The target is a Mor transcription activator domain-containing protein from Helicobacter.

Target sequence: MRGVLKEICESYKEGMSWEKICKKYGGVNIYVPKVIPSVREQILEEYNGYNKVFLAHKYNLSVRSVEKIVREWNRNSLS

Starting antibody Fv, numbered sequentially along each chain: VH: QVQLVQSGAEVKKPGSSVKVSCKASGYTFTRFAHNWVRQAPGQGLEWMGRVILYFDRLDYAEKFKKRVTITADKSTSTAYMELSSLRSEDTAVYYCARSQLLLNPFDYWGQGTLVTVSS VL: EIVLTQSPDFQSVTPKEKVTITCSANSAVDLIYWYQQKPDQSPKLWVHGNTNLASGVPSRFSGSGSGTDFTLTINSLEAEDAATYYCHHIDLYSATFGGGTKVEIK

Co-folded model of the target and the binder:
């Protein structure tokens, strides 16, 4: 359920008041992760097939490193 | 041969719930996202949410997030979508569709499940 | 939130004529996908990454565009191309479809 915490944080950053946040999300148990996802996992979640250069710059990696992450994922997803 | 096979048509009364299943075969189930999309008679496609077990990740469309629950069972390679508090406006064909990762296109679709909600 | 507006909603076109379908986003997006859906069938991935035809899609189809404006073109309409076409955008927390464009043979 990692999406609810992030949704609350994004809503606050976009100007949603505390009162509105409580009305929308109140009474929900949320999980706050003890560790953030690895850069590898973040790249995989954001990869769209055409943005490896953008992701390399965003995460301060070489394009080749991003390509390797994606190739290894694709290799392990083949049945 | 990639395949997504959905459960059969259902007729429901307003206020009840429906749970649609989508059994996957021919690929590593946990490494693909499974999306739910509905289509009311004569209408367009409407995304409801997705799950990808590898990342322990669920996303719901704002419109449905209070009424929809998406789950997946890796032991049976089956994704589920449950919609509660049904109304007549929920009459639609419900599709499951897979994508490699979150931002990838929906390359294989189930056959669809007609859910009819009538008084 | 991204909203995709397709135009036209419907067109009836003489065989062998050119079909143009547009998809406009309310703000710039990197990628759009296109799907074909025939009556009583599931949608099929038709074009990915704005311009790349999915496997088995005839070369008379082409996708183009960038930013906010995207186009699916059928250079010479065939009978089997009669269908509804949807554009699609996916972001990190949601996904959205255009309203669809129904294409019929005149």
């Amino acid at each position: 359920m990692r999406g609810v915490l992030k949704e609350i944080c994004e809503s606050y950053k976009e100007g949603m008041s505390w009162e509105k946040i409580c009305k929308k999300y109140g009474g929900v148990n949320i999980y706050v992760p003890k560790v953030i996802p690895s850069v590898r996992e973040q790249i995989l979640e954001e990869y769209n097939g055409y943005n490896k250069v953008f992701l390399a710059h965003k995460y301060n990696l070489s394009v080749r490193s991003v390509e390797k992450i994606v190739r290894e994922w694709n290799r392990n997803s083949l049945s | 041969q990639v395949q997504l096979v959905q459960s059969g048509a259902e007729v429901k009364k307003p206020g009840s719930s429906v749970k649609v299943s989508c059994k996957a075969s021919g690929y590593t189930f946990t490494r693909f996202a499974h999306n739910w999309v509905r289509q009311a008679p004569g209408q367009g496609l409407e995304w409801m949410g997705r799950v990808i077990l590898y990342f322990d990740r669920l996303d719901y469309a704002e419109k449905f997030k209070k009424r929809v629950t998406i789950t997946a069972d890796k032991s049976t390679s089956t994704a589920y979508m449950e919609l509660s508090s049904l109304r007549s406006e929920d009459t639609a064909v419900y599709y499951c569709a897979r994508s490699q990762l979150l931002l990838n296109p929906f390359d294989y679709w189930g056959q669809g499940t007609l859910v009819t909600v009538s008084s | 939130e991204i909203v995709l507006t397709q135009s036209p909603d419907f067109q009836s076109v003489t065989p062998k004529e050119k079909v143009t379908i547009t998809c406009s986003a309310n703000s710039a997006v990197d990628l759009i996908y296109w799907y074909q859906q025939k009556p009583d069938q599931s949608p099929k991935l038709w074009v990915h990454g704005n311009t790349n035809l999915a496997s088995g899609v005839p070369s008379r189809f082409s996708g183009s565009g960038s930013g906010t404006d995207f186009t699916l073109t059928i250079n010479s309409l065939e009978a089997e191309d009669a269908a509804t076409y949807y554009c699609h955008h996916i972001d990190l927390y949601s996904a959205t479809f255009g309203g669809g464009t129904k294409v019929e043979i005149k």

Every structure and binding outcome here is a computed prediction, not a measurement.

## Round 1: CDR-H2

Heavy-chain Y54 rests against target W73, and heavy-chain L58 against target M1. What impact do Y54N and L58W together have on binding?

Result: Predicted binding strength decreases. N54 still meets W73, while W58 lies against target V4. Asparagine may cover the tryptophan less well than tyrosine, though either mutation could be responsible.

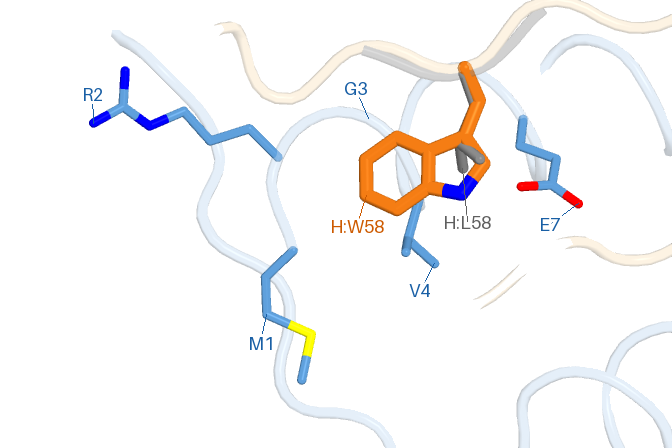
Heavy-chain L58W near target M1 and V4, with the old side chain gray, the new one orange and the target blue. These views use one predicted model apiece and draw its polar contacts as dashes; the text counts only contacts that most of the models share.

## Round 2: Both CDR3 loops

Heavy-chain L103 touches target E46 and N48, and light-chain L92 also touches E46. Is changing both to tyrosine, L103Y and L92Y, harmful or helpful?

Result: Harmful, the prediction suggests. Y103 keeps its partners and Y92 shifts to target E45. Heavy-chain F55 loses target W73 and heavy-chain L102 loses E45, so the added bulk may unsettle neighboring packing.

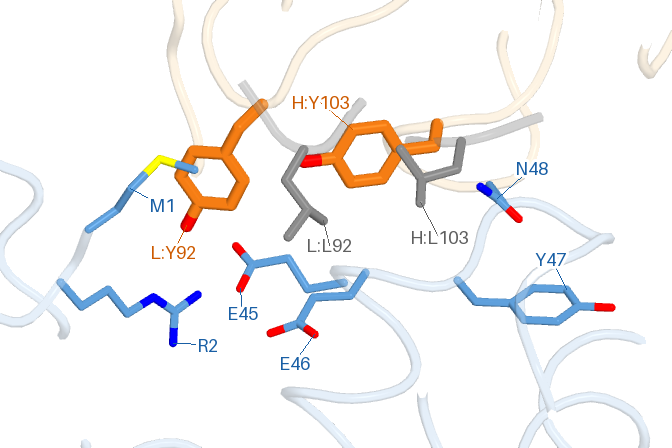
Heavy-chain L103Y and light-chain L92Y near target E45, E46 and N48.

## Round 3: CDR-H1 and CDR-H3

Heavy-chain Y27 grazes target S79, while heavy-chain L103 sits against target E46 and N48. Should we prioritize Y27F with L103D?

Result: No; predicted binding falls sharply. The complex cannot be placed reliably. Aspartate beside target E45 and E46 plausibly causes repulsion, but Y27F may contribute too.

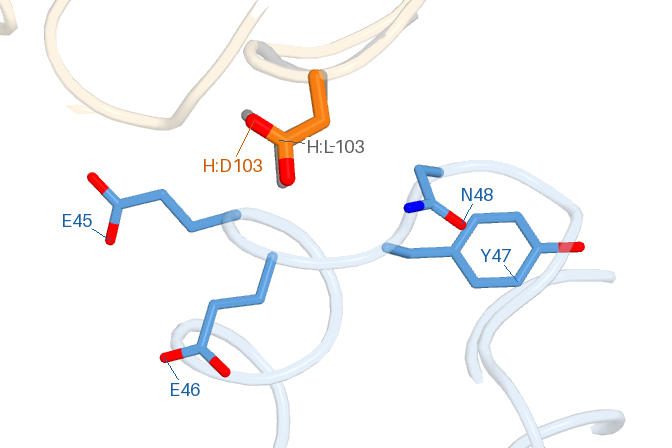
Heavy-chain L103D with target E45 through N48.

## Round 4: CDR-L1

Light-chain Y33 only brushes target N48. Is binding worse or better with Y33F?

Result: Neither; predicted binding is about the same, and the parent stays. F33 makes no consistent target contact, so the hydroxyl seems to contribute little.

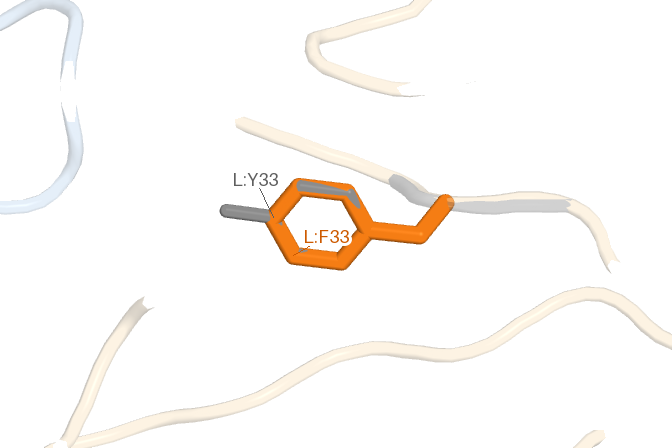
Light-chain Y33F, with no target residue close enough to draw.

## Round 5: CDR-H1 and CDR-L2

Heavy-chain R31 lies against target W73, N76 and S77 and hydrogen-bonds to the N76 backbone. Light-chain N52 hydrogen-bonds to target Y50. Do R31Q and N52Y strengthen, weaken or preserve binding?

Result: They weaken it greatly, by this estimate. No dependable pose emerges. Glutamine may lack arginine's reach, or tyrosine may crowd Y50; the pair cannot tell us which.

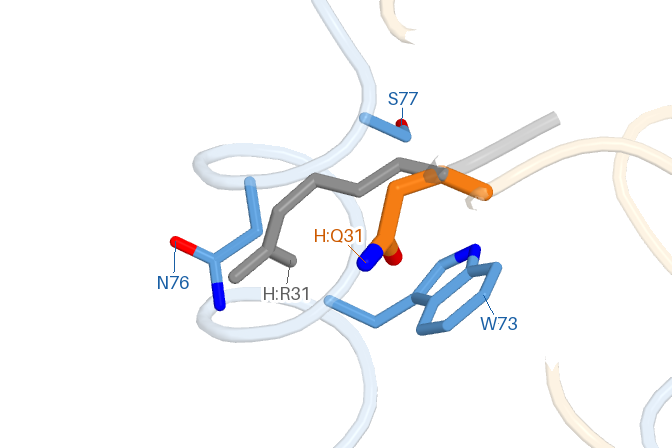
Heavy-chain R31Q with target W73, N76 and S77.

## Round 6: Both CDR3 loops

Heavy-chain Q100 hydrogen-bonds to target S77, and light-chain L92 contacts target E46. What is the impact of Q100E with L92N?

Result: Computed binding strength decreases. E100 loses the bond and only skims target W73 and N74, while N92 has no lasting contact. A charge may be unwelcome beside the tryptophan, although neither mutation is tested alone.

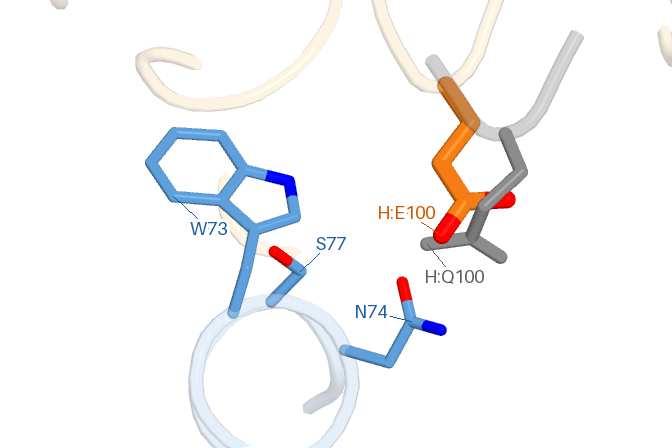
Heavy-chain Q100E near target W73, N74 and S77.

## Round 7: CDR-H3

Heavy-chain N104 makes glancing contact with target Y47, N48 and G49. Is N104L harmful or helpful?

Result: Helpful, as modelled, and N104L enters the parent. L104 settles against N48, and heavy-chain Q100 gains a hydrogen bond to target N74. Leucine probably fits this loop surface more snugly, without burying an unpaired amide.

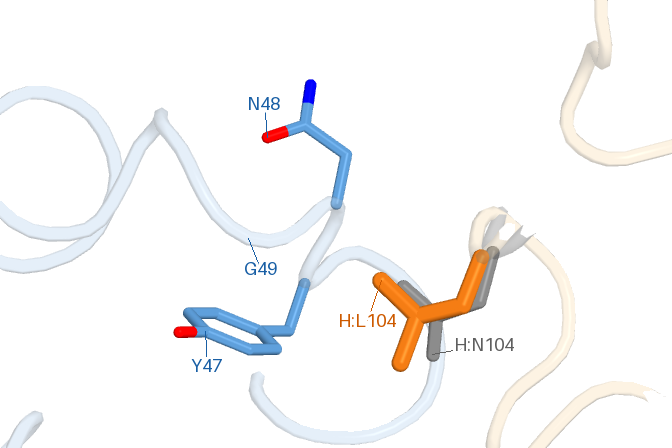
Heavy-chain N104L beside target Y47, N48 and G49.

## Round 8: CDR-H1 and CDR-H3

Heavy-chain T28 rests on target S77, and heavy-chain Q100 now bonds to target N74. Should we prioritize T28V with Q100L?

Result: Yes; predicted binding rises, and both mutations carry forward. V28 stays against S77 and adds a backbone-to-backbone hydrogen bond with it. L100 lies against target W73, with a backbone hydrogen bond there too. Heavy-chain Y27 also gains a backbone bond to target S79. Nonpolar side chains may seat these loops more closely, but the credit belongs to the pair.

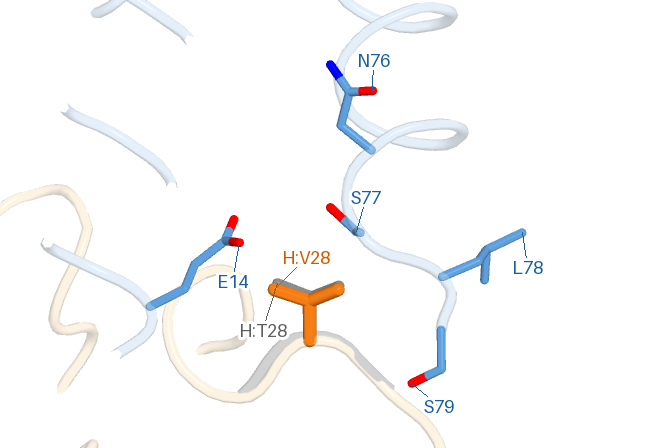
Heavy-chain T28V near target N76 through S79.

## Round 9: CDR-H1 and CDR-L3

Heavy-chain T30 has no regular target partner, and light-chain L92 touches target E46. Is binding worse or better with T30G and L92I?

Result: Neither; computed binding hardly moves, so the parent stands. G30 remains unengaged and I92 merely grazes target E45. The leucine's contact with E46 appears dispensable.

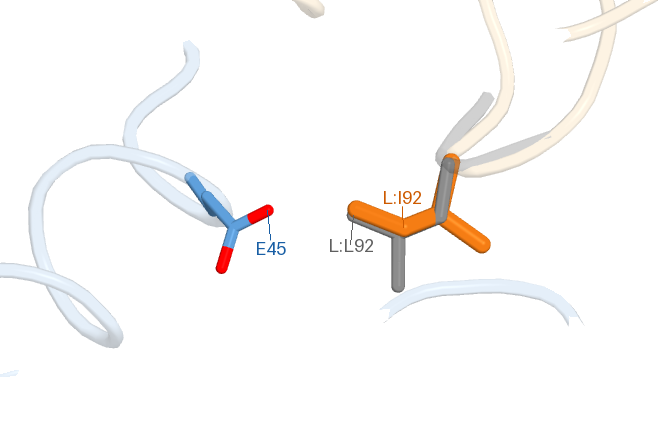
Light-chain L92I near target E45.

## Round 10: CDR-H1

Heavy-chain T30 still makes no consistent target contact. Does T30S strengthen, weaken or preserve binding?

Result: It roughly preserves it, by this estimate, and the parent keeps threonine. S30 finds no partner either, which probably explains the tolerance here.

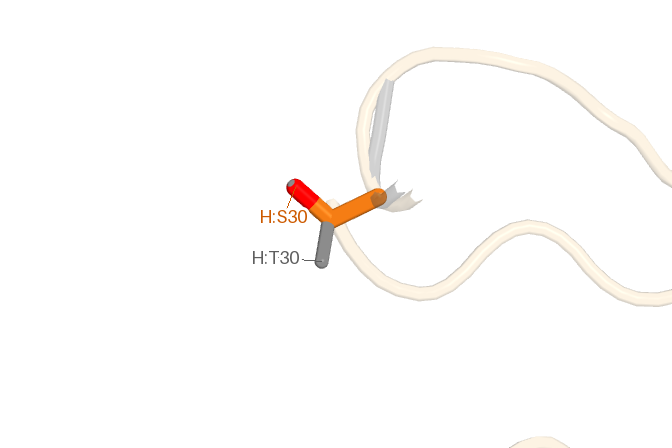
Heavy-chain T30S, with no target residue within drawing range.

## Round 11: CDR-L1 and CDR-L2

Light-chain L31 lies against target N48 and Y50, and light-chain G49 just reaches Y50. What impact do L31I and G49M have?

Result: Predicted binding strength is essentially unaffected, and neither is kept. I31 retains its partners. M49 packs against target G49 and Y50 and makes a backbone hydrogen bond to Y50, but light-chain H48 and N52 lose their bonds to that tyrosine. Gains and losses may cancel.

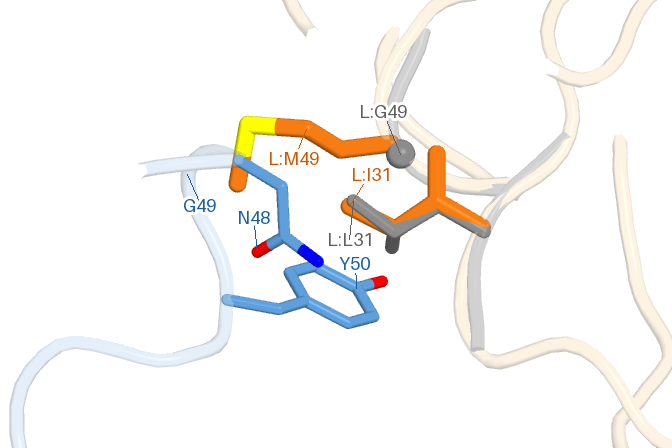
Light-chain L31I and G49M beside target N48, G49 and Y50.

## Round 12: CDR-H2

Heavy-chain I52 has no persistent contact with the target. Is I52F harmful or helpful?

Result: Helpful, by the prediction, and I52F joins the parent. F52 reaches target W73, although light-chain L92 lets go of target E46. The larger aromatic side chain likely covers tryptophan surface that isoleucine cannot.

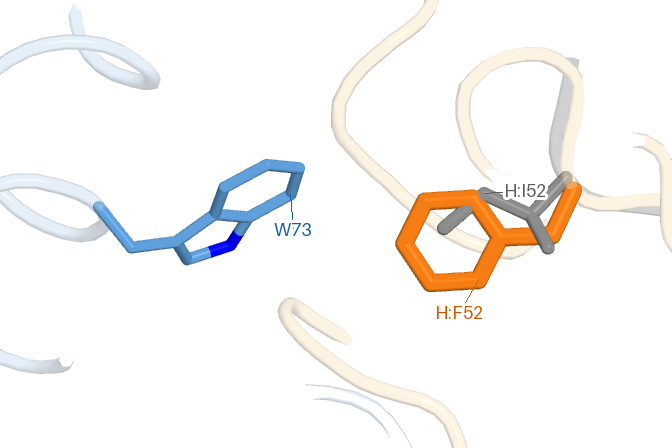
Heavy-chain I52F beside target W73.

## Round 13: CDR-L3

Light-chain Y93 rests on target G3 and hydrogen-bonds to its backbone. Should we prioritize Y93Q?

Result: No particular reason; expected binding is about level, and the parent stays. Q93 holds no steady contact, while heavy-chain R31 gains a hydrogen bond to target S77. The G3 contact may be worth little, or its loss may be offset.

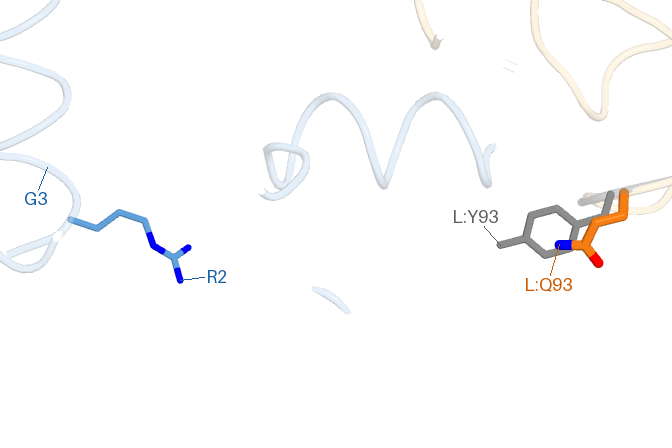
Light-chain Y93Q near target R2 and G3.

## Round 14: CDR-H1 and CDR-H3

Heavy-chain R31 contacts target W73, N76 and S77, close to the like charge of target R40. Heavy-chain L100 lies on W73. Is binding worse or better with R31S and L100V?

Result: Worse, as computed. S31 removes the like-charge pairing but loses N76. V100 keeps the backbone bond to W73 but no longer packs against it. Lost reach at either position may outweigh any electrostatic relief.

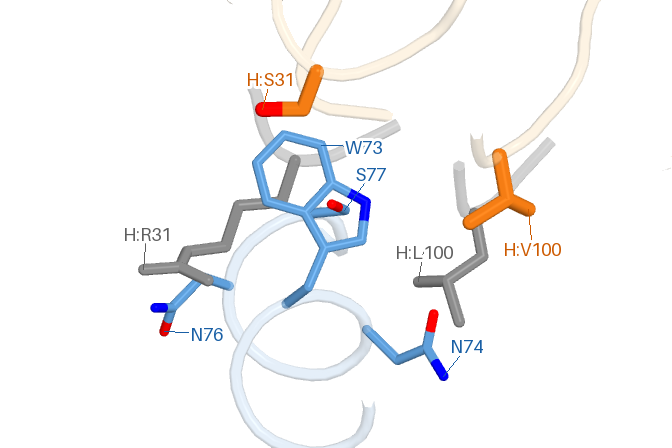
Heavy-chain R31S and L100V near target W73, N76 and S77.

## Round 15: CDR-H1 and CDR-H3

Heavy-chain V28 touches target S77 and shares a backbone bond with it. Heavy-chain L101 nestles against target L44, Y47 and W73. Do V28I and L101F strengthen, weaken or preserve binding?

Result: They weaken it, by this estimate. F101 keeps its partners, but I28 loses the backbone bond, and heavy-chain Y27 loses its bond to target S79. Extra bulk at either site may push CDR-H1 out of place.

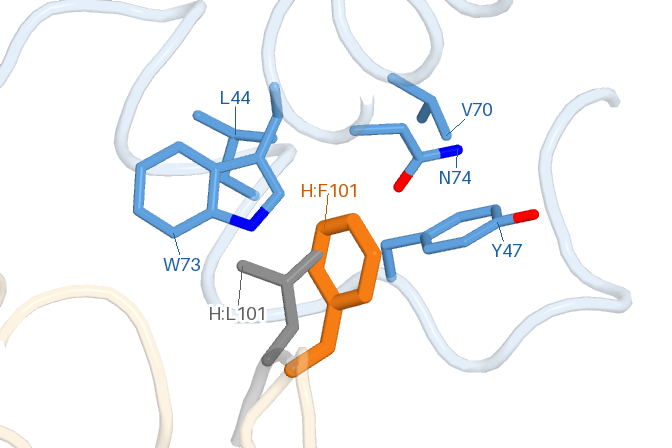
Heavy-chain L101F among target L44, Y47 and W73.

## What this target wants

The best design is the parent from round 12, carrying heavy-chain T28V, I52F, Q100L and N104L. It has a confidently modelled interface and is predicted to bind far better than the start.

Final sequence: VH: QVQLVQSGAEVKKPGSSVKVSCKASGYVFTRFAHNWVRQAPGQGLEWMGRVFLYFDRLDYAEKFKKRVTITADKSTSTAYMELSSLRSEDTAVYYCARSLLLLLPFDYWGQGTLVTVSS VL: EIVLTQSPDFQSVTPKEKVTITCSANSAVDLIYWYQQKPDQSPKLWVHGNTNLASGVPSRFSGSGSGTDFTLTINSLEAEDAATYYCHHIDLYSATFGGGTKVEIK

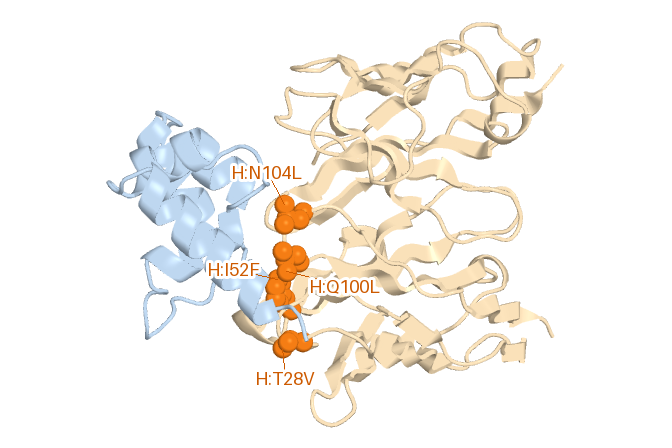
The final complex, target pale blue and binder pale orange, with mutated side chains as orange spheres.

The predictions favor surrounding target W73 with aromatic side chains at heavy-chain 52, 54 and 55 and leucines at heavy-chain 100 and 101. Heavy-chain leucines 102 to 104 continue that surface along target E45, E46 and N48, and heavy-chain R57, never varied, forms a salt bridge with E45. At target N76 to S79, the favored arrangement has valine at heavy-chain 28, a long arginine at heavy-chain 31 and intact CDR-H1 backbone bonds. Light-chain L31, H48 and N52 hold target Y50, while heavy-chain 30 and light-chain 33, 92 and 93 tolerate some change.

The predictions disfavor acids at heavy-chain 100 and 103, shorter side chains around target W73, and extra bulk at heavy-chain 28, 101 and 103 or light-chain 52. Each warning comes from paired mutations, so it remains tentative for any single position.